# Reading a nanobody interface on enolase-phosphatase E1, one substitution at a time

The target is enolase-phosphatase E1 from the insect Clastoptera arizonana, an enzyme of the methionine salvage pathway. The sequence used here may be only one domain of it.

Target sequence: MLNYAKYKCVFDLYFSIYDDVEPCLQKWKNLGKSICVYSSGSVQAQKLLFGKTEKGNLLPLFSAYFDTNVGQKIESKSYTRIAQKLNCQPKDILFLTDVSKEARAAAEAGLQAVLLSRPGNAPLSSQDYKDFLVISNFNELNVL

The binder is a nanobody, a single antibody domain that makes contact mainly through three loops, CDR1 to CDR3. Both chains are numbered sequentially from the first residue shown, not by an antibody scheme.

Starting nanobody: EVQLVESGGGLVQAGGSLRLSCVASGIDLSRNFMAWYRQPPGNERDWVATIFRRRTVYADSVKGRFTVSRDNAKNTLYLQMNSLEPEDTATYYCWDDTNKIWGQGTLVTVSS

Modelled complex:
């Protein structure tokens, strides 16, 4: 049973290097979700990297771009500002990250945070597994 | 204090190769968005390439000829330039996009 109808998806540019990401983002966009980027690189750097990928220009997938001008990724206020700029409630934002402190900051602001455990990443703590949904790739999300 | 110091520029014949270095201090290069720019004489700075983690992207004019790489142990960014052409003549700059820091530049002159 769906309790709420709309999500905006926010993720770090880093995930664009994985083969599962682009197809999942296309599926979510086709389902009417807004896809946004939040990265420590400037918006200009983000656009350069997404505009010239092996799969072509991915910029049409994205509705908004955020960098550290909105705040640091480990600060909860940053995510409050993102929600305000997106004109939506924090609970309607799905945030995908592989950094526990970022997930905790987003959750503190009321976002729905999901942790990624990618190959080669530092291990997540047992508390992280208790506190968050932990997935290994974007295909594991049932976005409706 | 974050500093970026480029080196390796010089005079080279068309068709030749050079490797530029950008030594960073005060940051961990592997975590930042890093880029190479170049400024041809009398022109604006042009973007050349960007690297973030394992992802690199190049301007169309240099794709296939230039390669960015990184040595994390030496905290150094490299630009390998092959098949150089006279239009590649420029001052080359290292850019830390995360911290908004430019290097001092290194001059590359490609003669015919």
């Amino acid at each position: 049973m769906l309790n709420y109808a709309k999500y905006k998806c926010v993720f770090d540019l880093y995930f664009s290097i994985y083969d599962d990401v682009e197809p999942c983002l296309q599926k979510w966009k086709n389902l009417g979700k807004s896809i946004c980027v939040y990265s420590s690189g400037s918006v200009q750097a983000q656009k350069l990297l997404f505009g010239k990928t092996e799969k072509g220009n991915l910029l049409p997938l994205f509705s908004a771009y955020f960098d550290t001008n909105v705040g640091q990724k480990i600060e909860s206020k940053s995510y409050t500002r993102i929600a305000q700029k997106l004109n939506c409630q924090p609970k309607d934002i799905l945030f995908l990250t592989d950094v526990s402190k970022e997930a905790r900051a987003a959750a503190e602001a009321g976002l729905q945070a999901v942790l990624l455990s990618r190959p080669g990443n530092a291990p997540l703590s047992s508390q992280d597994y208790k506190d968050f949904l932990v997935i290994s790739n974007f295909n594991e999300l049932n976005v409706l | 204090e974050v500093q970026l110091v480029e080196s390796g520029g010089g005079l080279v014949q068309a068709g030749g190769s050079l490797r530029l270095s950008c030594v960073a201090s005060g940051i961990d290069l592997s975590r930042n968005f890093m880029a190479w720019y170049r400024q041809p004489p009398g022109n604006e700075r042009d973007w050349v390439a960007t690297i973030f983690r394992r992802r690199t992207v190049y301007a169309d004019s240099v794709k296939g000829r230039f390669t960015v790489s990184r040595d994390n142990a030496k905290n150094t960014l490299y630009l390998q330039m092959n098949s150089l052409e006279p239009e590649d003549t420029a001052t080359y700059y290292c850019w830390d996009d995360t911290n908004k820091i430019w290097g001092q530049g290194t001059l590359v002159t490609v003669s015919s």

The site on the target has two characters. Helical residues L13, Y14, I17, A45, L48 and L49 offer a largely greasy surface. Around them lie polar loop residues: S40, G41 and S42 on one side, K52 nearby, and the acidic D67 and D98.

In the starting design, the binder's F33 (CDR1) packs against L13, S40, G41 and L49, while F52 (CDR2) covers L13 and Y14. The binder's D97 (CDR3) hydrogen-bonds to S42, and its D60 (framework) forms a salt bridge with K52.

Everything below, structures and binding outcomes alike, is computed from models of the complex, not measured. Each variant is compared with the reference, meaning the best design so far.

## 1. R53P

The effect of R53P on predicted binding, judged against the reference, is a reduction. The reference is unchanged.

Position 53 is in CDR2, where arginine rests against the target's Y14. Proline, smaller and uncharged, still touches Y14. The losses are next door: F52 no longer packs on L13, and R55 gives up its hydrogen bond to the backbone of S16. Those lost neighbouring contacts are the likelier cause.

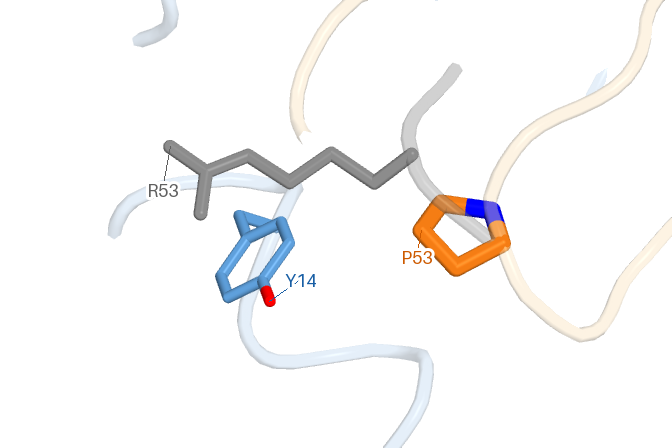
Close-up of R53P beside target residue Y14, with the old side chain in gray, the new one in orange and the target in blue. Only one of the repeated predictions is pictured each time, with dashes for its possible hydrogen bonds; the text follows the consensus of the predictions, so the two can differ.

## 2. R53W

Against the target, R53W makes for a binder predicted to be about as good as the reference, which stays in place.

The same CDR2 arginine now becomes a large aromatic. W53 keeps the contact with Y14 and adds I17. Elsewhere, the binder's R31 reaches Y14 and forms a salt bridge with the target's D98, and F33 touches Q46. This looks like a richer interface, yet no gain is predicted, and the contacts don't say why.

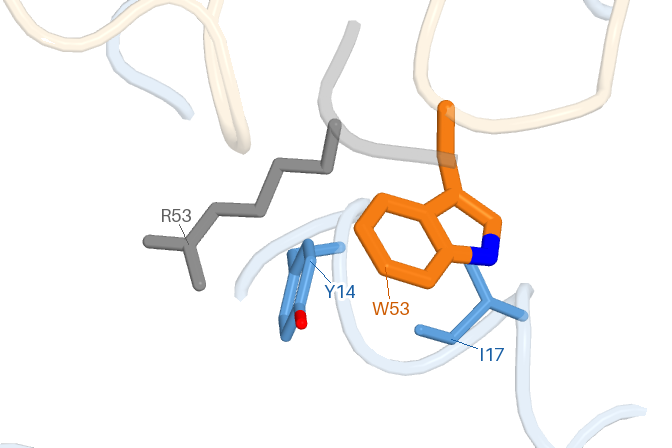
Close-up of R53W with target residues Y14 and I17.

## 3. F33I + K100R

With F33I + K100R, predicted engagement of the target is improved relative to the reference. Both substitutions are carried forward.

In CDR1, F33 packs on L13, S40, G41 and L49. Isoleucine drops the polar loop and settles on L13, A45 and L49, an all-greasy set. In CDR3, K100 makes only marginal contact with S42. Arginine there packs on S42, hydrogen-bonds to the backbone of S40 and forms a salt bridge with D67. Either change could plausibly help, but the pair was tested together, so the credit can't be divided.

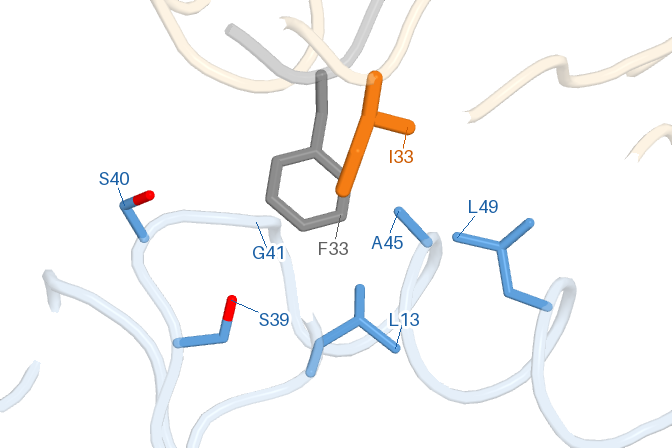
Close-up of F33I with target residues L13, S39, S40, G41, A45 and L49.

## 4. F52Y

For the F52Y variant, the predicted strength of binding persists, about level with the reference. The substitution is not carried forward.

F52, in CDR2, now packs on L13, Y14, I17 and L49. Tyrosine keeps the aromatic ring and adds a hydroxyl. It hydrogen-bonds to the backbone of Y14 but loses I17, which R55 picks up along with a hydrogen bond to S16. The likely reading is a trade, with polar gains offsetting a little lost greasy contact.

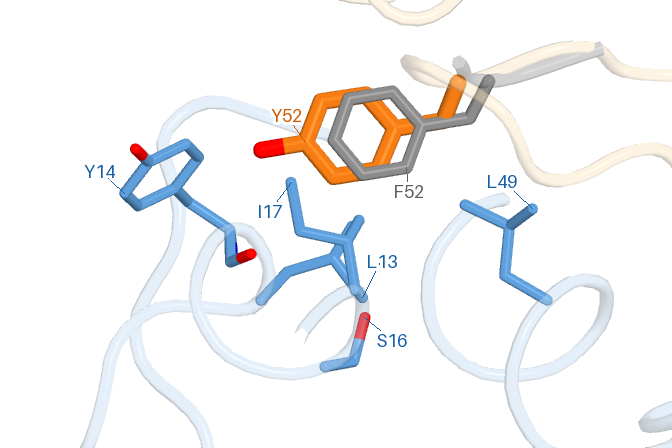
Close-up of F52Y with target residues L13, Y14, S16, I17 and L49.

## 5. R100T

The effect of R100T on predicted binding, judged against the reference, is a reduction. R100 stays.

This variant tests the CDR3 arginine alone. R100 holds the backbone of S40, packs on S42 and pairs with the acidic D67. Threonine is short and uncharged, and it keeps none of these contacts. F52 also loses I17. The simplest inference is that this corner of the target rewards a long, positively charged side chain.

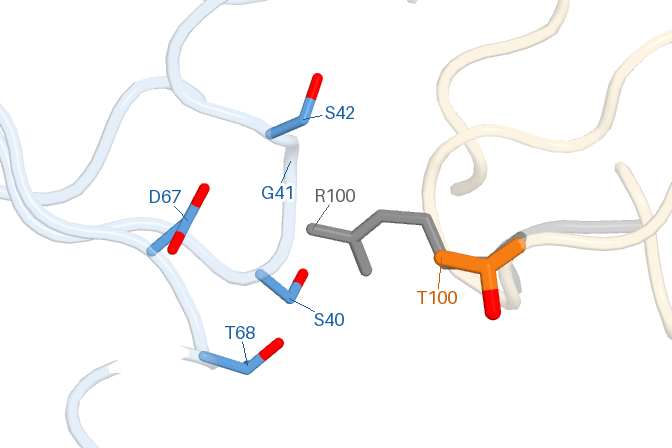
Close-up of R100T with target residues S40, G41, S42, D67 and T68.

## 6. Y58I

Against the target, Y58I makes for an essentially unchanged binder, by prediction. The reference keeps Y58.

Position 58 lies at the end of CDR2, where tyrosine only grazes K52. Isoleucine does the same. The one visible loss is W47's packing on K52, which appears to matter little here. With so slight a contact to begin with, a neutral result is unsurprising.

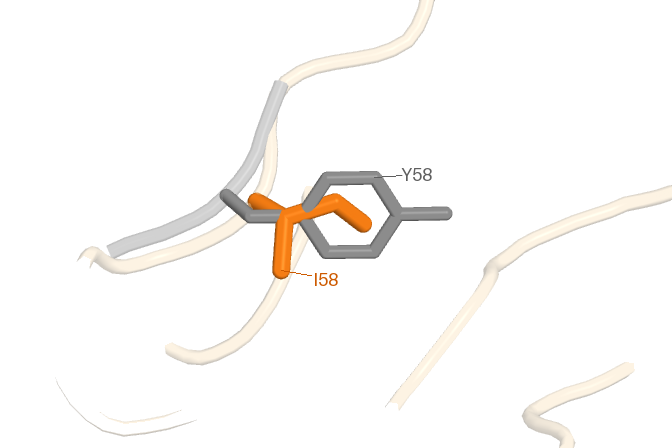
Close-up of Y58I, with no target residue near enough to be drawn.

## 7. I33F + R55I

With I33F + R55I, predicted engagement of the target is reduced relative to the reference, which stays as it was.

Phenylalanine returns to CDR1 and again reaches the polar loop at S39, S40 and G41, while keeping L13, A45 and L49. In CDR2, R55 packs on L49; isoleucine there touches Y14, I17 and L49. The whole pose shifts. R31 and R53 gain salt bridges with the target's D98, but F52 loses I17 and L49. Weaker placement of F52 may be part of the cost, though the pair leaves the cause open.

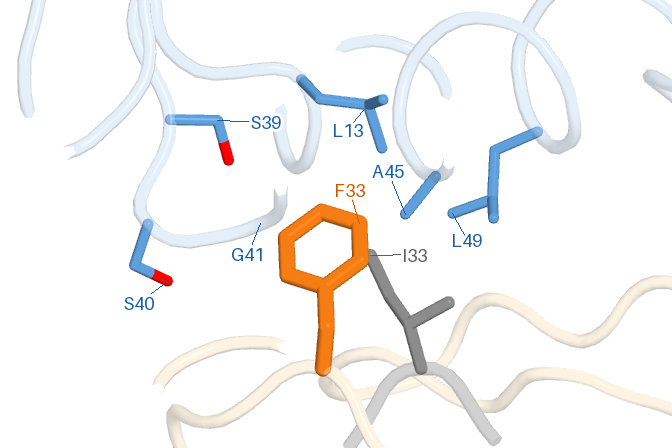
Close-up of I33F with target residues L13, S39, S40, G41, A45 and L49.

## 8. Y58K + T98D

For the Y58K + T98D variant, the predicted strength of binding grows. Both substitutions join the reference.

K58 still only grazes K52. The visible change is in CDR3, where T98 had little more than a brush with S40. Aspartate packs on S40 and hydrogen-bonds to it and to the backbone of G41. R31 also forms a salt bridge with the target's own D98. In exchange, W47 and D60 lose their contacts with K52, and R55 no longer packs on L49. The new polar contacts at S40 and G41 probably help, but the paired test doesn't prove it.

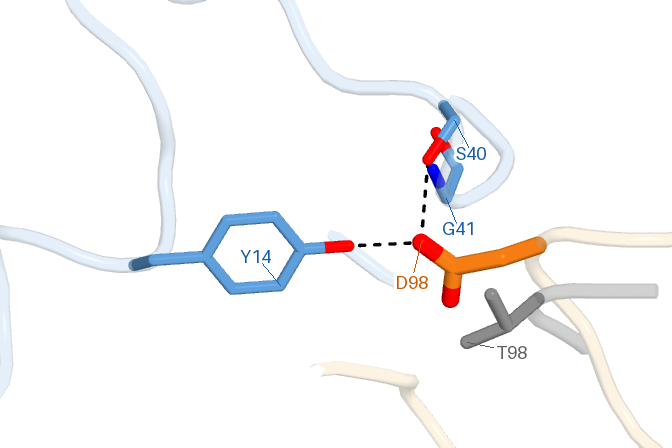
Close-up of T98D with target residues Y14, S40 and G41.

## 9. D97V + D98R

The effect of D97V + D98R on predicted binding, judged against the reference, is a large reduction. Both aspartates stay.

In the reference, these CDR3 neighbours hold the polar loop: D97 hydrogen-bonds to S42 and its backbone, and D98 does likewise with S40 and the backbone of G41. Valine can't form side-chain hydrogen bonds, and arginine reverses the charge. The model no longer places the complex reliably, so no new contacts can be read, nor can the two changes be separated.

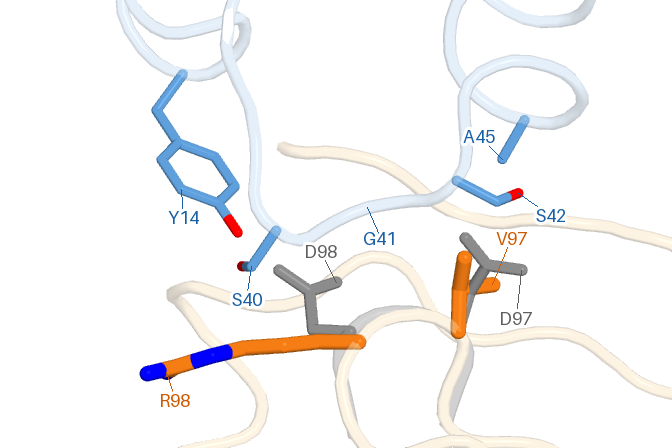
Close-up of D97V + D98R, laid onto the earlier design's pose, with target residues Y14, S40, G41, S42 and A45.

## 10. R53D

Against the target, R53D makes for a better binder, by prediction. The substitution is carried forward.

CDR2 position 53 switches from positive to negative charge. In the current reference R53 packs on I17, and so does D53, with no other contact change to report. The contacts therefore don't explain the improvement.

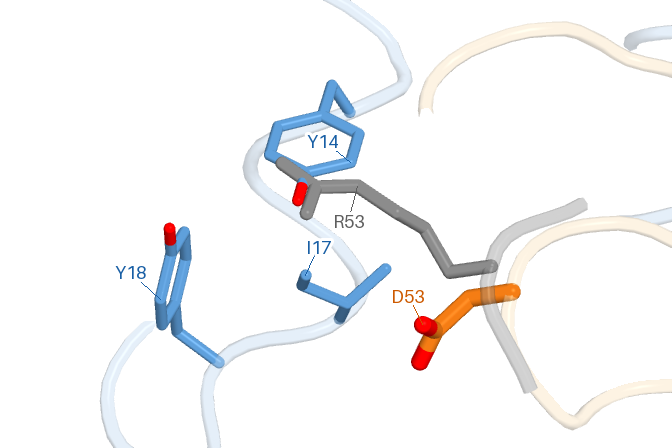
Close-up of R53D with target residues Y14, I17 and Y18.

## 11. I33W + F52D

With I33W + F52D, predicted engagement of the target is far below that of the reference, which is kept.

W33 holds on to L13, A45 and L49 and adds G41 and Q46. At position 52, the aromatic that covers L13, Y14, I17 and L49 becomes a small, charged aspartate touching only L49. R31 also loses its salt bridge with the target's D98, although D60 regains one with K52. Putting a charge on a greasy patch is a likely problem, but W33 may contribute too.

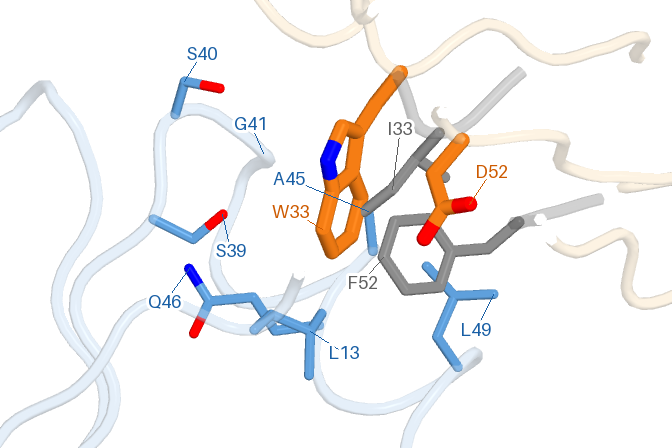
Close-up of I33W + F52D with target residues L13, S39, S40, G41, A45, Q46 and L49.

## 12. V57T

For the V57T variant, the predicted strength of binding shrinks. V57 remains.

V57, in CDR2, packs on L48 and K52. Threonine is close to valine in size but carries a hydroxyl. It keeps L48 and loses K52. The drop fits a preference for a fully greasy side chain here.

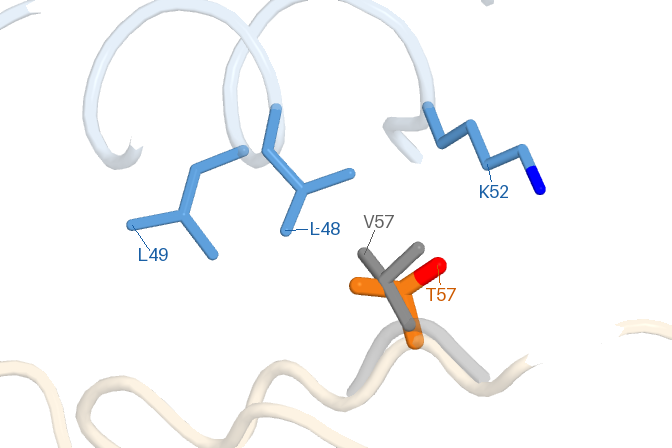
Close-up of V57T with target residues L48, L49 and K52.

## 13. T50S + R100S

The effect of T50S + R100S on predicted binding, judged against the reference, is a large reduction. Neither substitution is kept.

In CDR2, T50 packs on L48, whereas the smaller serine has only a marginal contact with L49. In CDR3, S100 loses everything R100 had: S42, the backbone of S40 and the salt bridge with D67. R100T already pointed to a cost for losing this arginine. How much T50S adds is unknown.

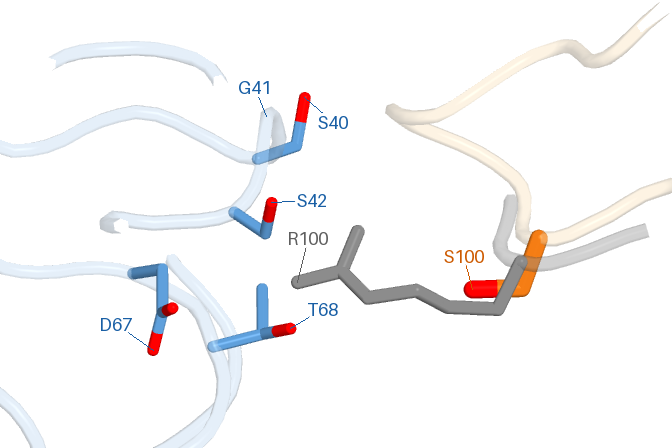
Close-up of R100S with target residues S40, G41, S42, D67 and T68.

## 14. R31T + I33L

Against the target, R31T + I33L makes for a much worse binder, by prediction. The reference stands.

Both positions are in CDR1. R31 packs on Y14 and pairs with the target's D98; uncharged threonine can't form that salt bridge and only skims Y14. L33 keeps A45 and L49 but loses L13. Around them, T50 and V57 come away from L48, while D60 and K58 gain polar contacts with K52. Losing the charge pair is a plausible cause, but leucine's share can't be isolated.

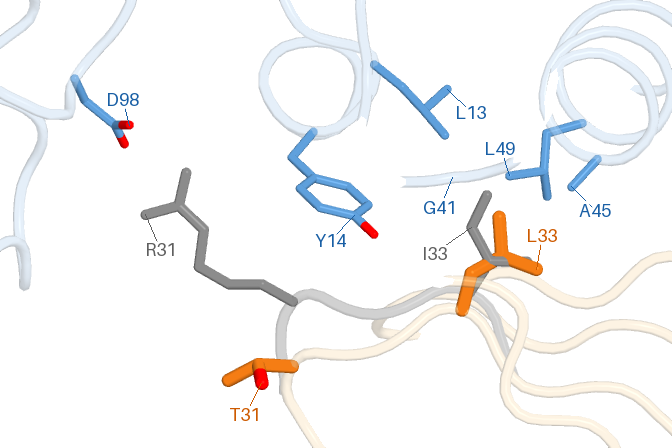
Close-up of R31T + I33L with target residues L13, Y14, G41, A45, L49 and D98.

## 15. D98Y

With D98Y, predicted engagement of the target is reduced relative to the reference. D98 stays in the binder.

This tests the CDR3 aspartate alone. Y98 packs on S40 and G41 but makes neither of the hydrogen bonds that D98 had there. D60 and K58 gain polar contacts with K52, without making up the difference. For this polar loop, hydrogen bonding seems to count for more than aromatic bulk.

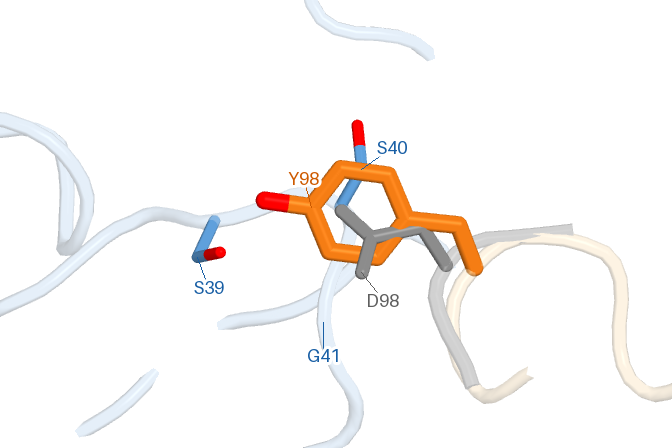
Close-up of D98Y with target residues S39, S40 and G41.

## 16. D53W + K58I

For the D53W + K58I variant, the predicted strength of binding persists, about level with the reference, which is kept.

W53 packs on I17, just as D53 does. I58 has no lasting contact, where K58 had only a marginal one with K52. T50 gains L49. With so little changed at the interface, a similar result is reasonable, though opposing effects could be hidden in the pair.

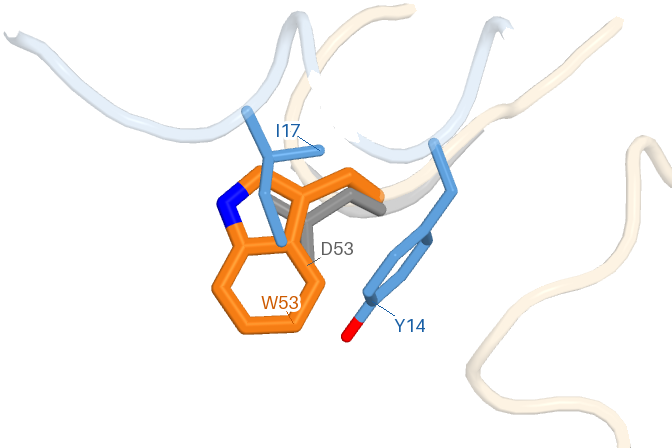
Close-up of D53W with target residues Y14 and I17.

## 17. D28I + I33F

The effect of D28I + I33F on predicted binding, judged against the reference, is a large reduction. Neither substitution is kept.

Both are in CDR1. Position 28 has no steady target contact before or after. F33 keeps A45 and L49 and adds G41 and Q46, but loses L13. F52 also leaves I17, and D98 loses its hydrogen bond to S40. Phenylalanine's bulk may disturb these neighbours, though D28I can't be ruled out as a contributor.

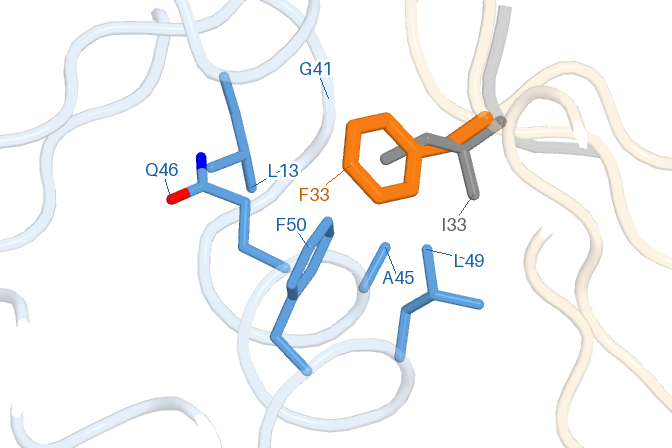
Close-up of I33F with target residues L13, G41, A45, Q46, L49 and F50.

## The best design

The best design is the reference that emerged from R53D. It carries F33I, R53D, Y58K, T98D and K100R, and is predicted to bind far better than the starting nanobody.

Final nanobody: EVQLVESGGGLVQAGGSLRLSCVASGIDLSRNIMAWYRQPPGNERDWVATIFDRRTVKADSVKGRFTVSRDNAKNTLYLQMNSLEPEDTATYYCWDDDNRIWGQGTLVTVSS

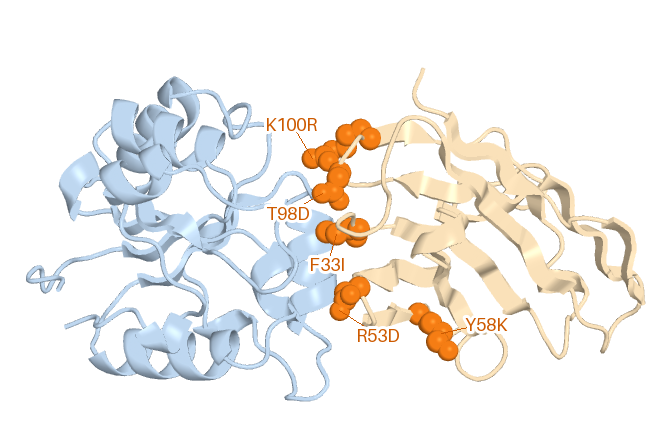
The whole final complex, with the target in pale blue, the binder in pale orange and the side chains that differ from the start as orange spheres.

## What this target wants from a binder

The predictions favor a greasy center with charged and polar contacts around it. At 33, isoleucine suits L13, A45 and L49. Every later replacement there (phenylalanine, tryptophan or leucine) came in a losing pair, so the preference is consistent but never isolated. At 52, an aromatic fits: phenylalanine and tyrosine are predicted to be about equal, while aspartate appeared in a much weaker pair. At 57, valine is favored over threonine.

The polar loop favors CDR3 side chains that can hydrogen-bond. Aspartate at 98 is favored over tyrosine, and D97 probably matters too, though it was only changed alongside D98. Arginine at 100, near D67, is the clearest charged preference, since threonine alone weakens the prediction. R31 may play a similar role opposite the target's D98, but it was only removed together with a change at 33.

Other positions are more forgiving or less clear. Position 58 tolerates isoleucine. At 53, aspartate improved on arginine, tryptophan looked neutral, and proline was unfavorable in the starting design, with no contact pattern that explains all of it.

What to avoid, then, is trading away R100 or D98, adding polarity at 57 or, more tentatively, placing a charge at 52. Extra contacts alone are a poor guide: several variants gained some and were still predicted to bind no better, or worse.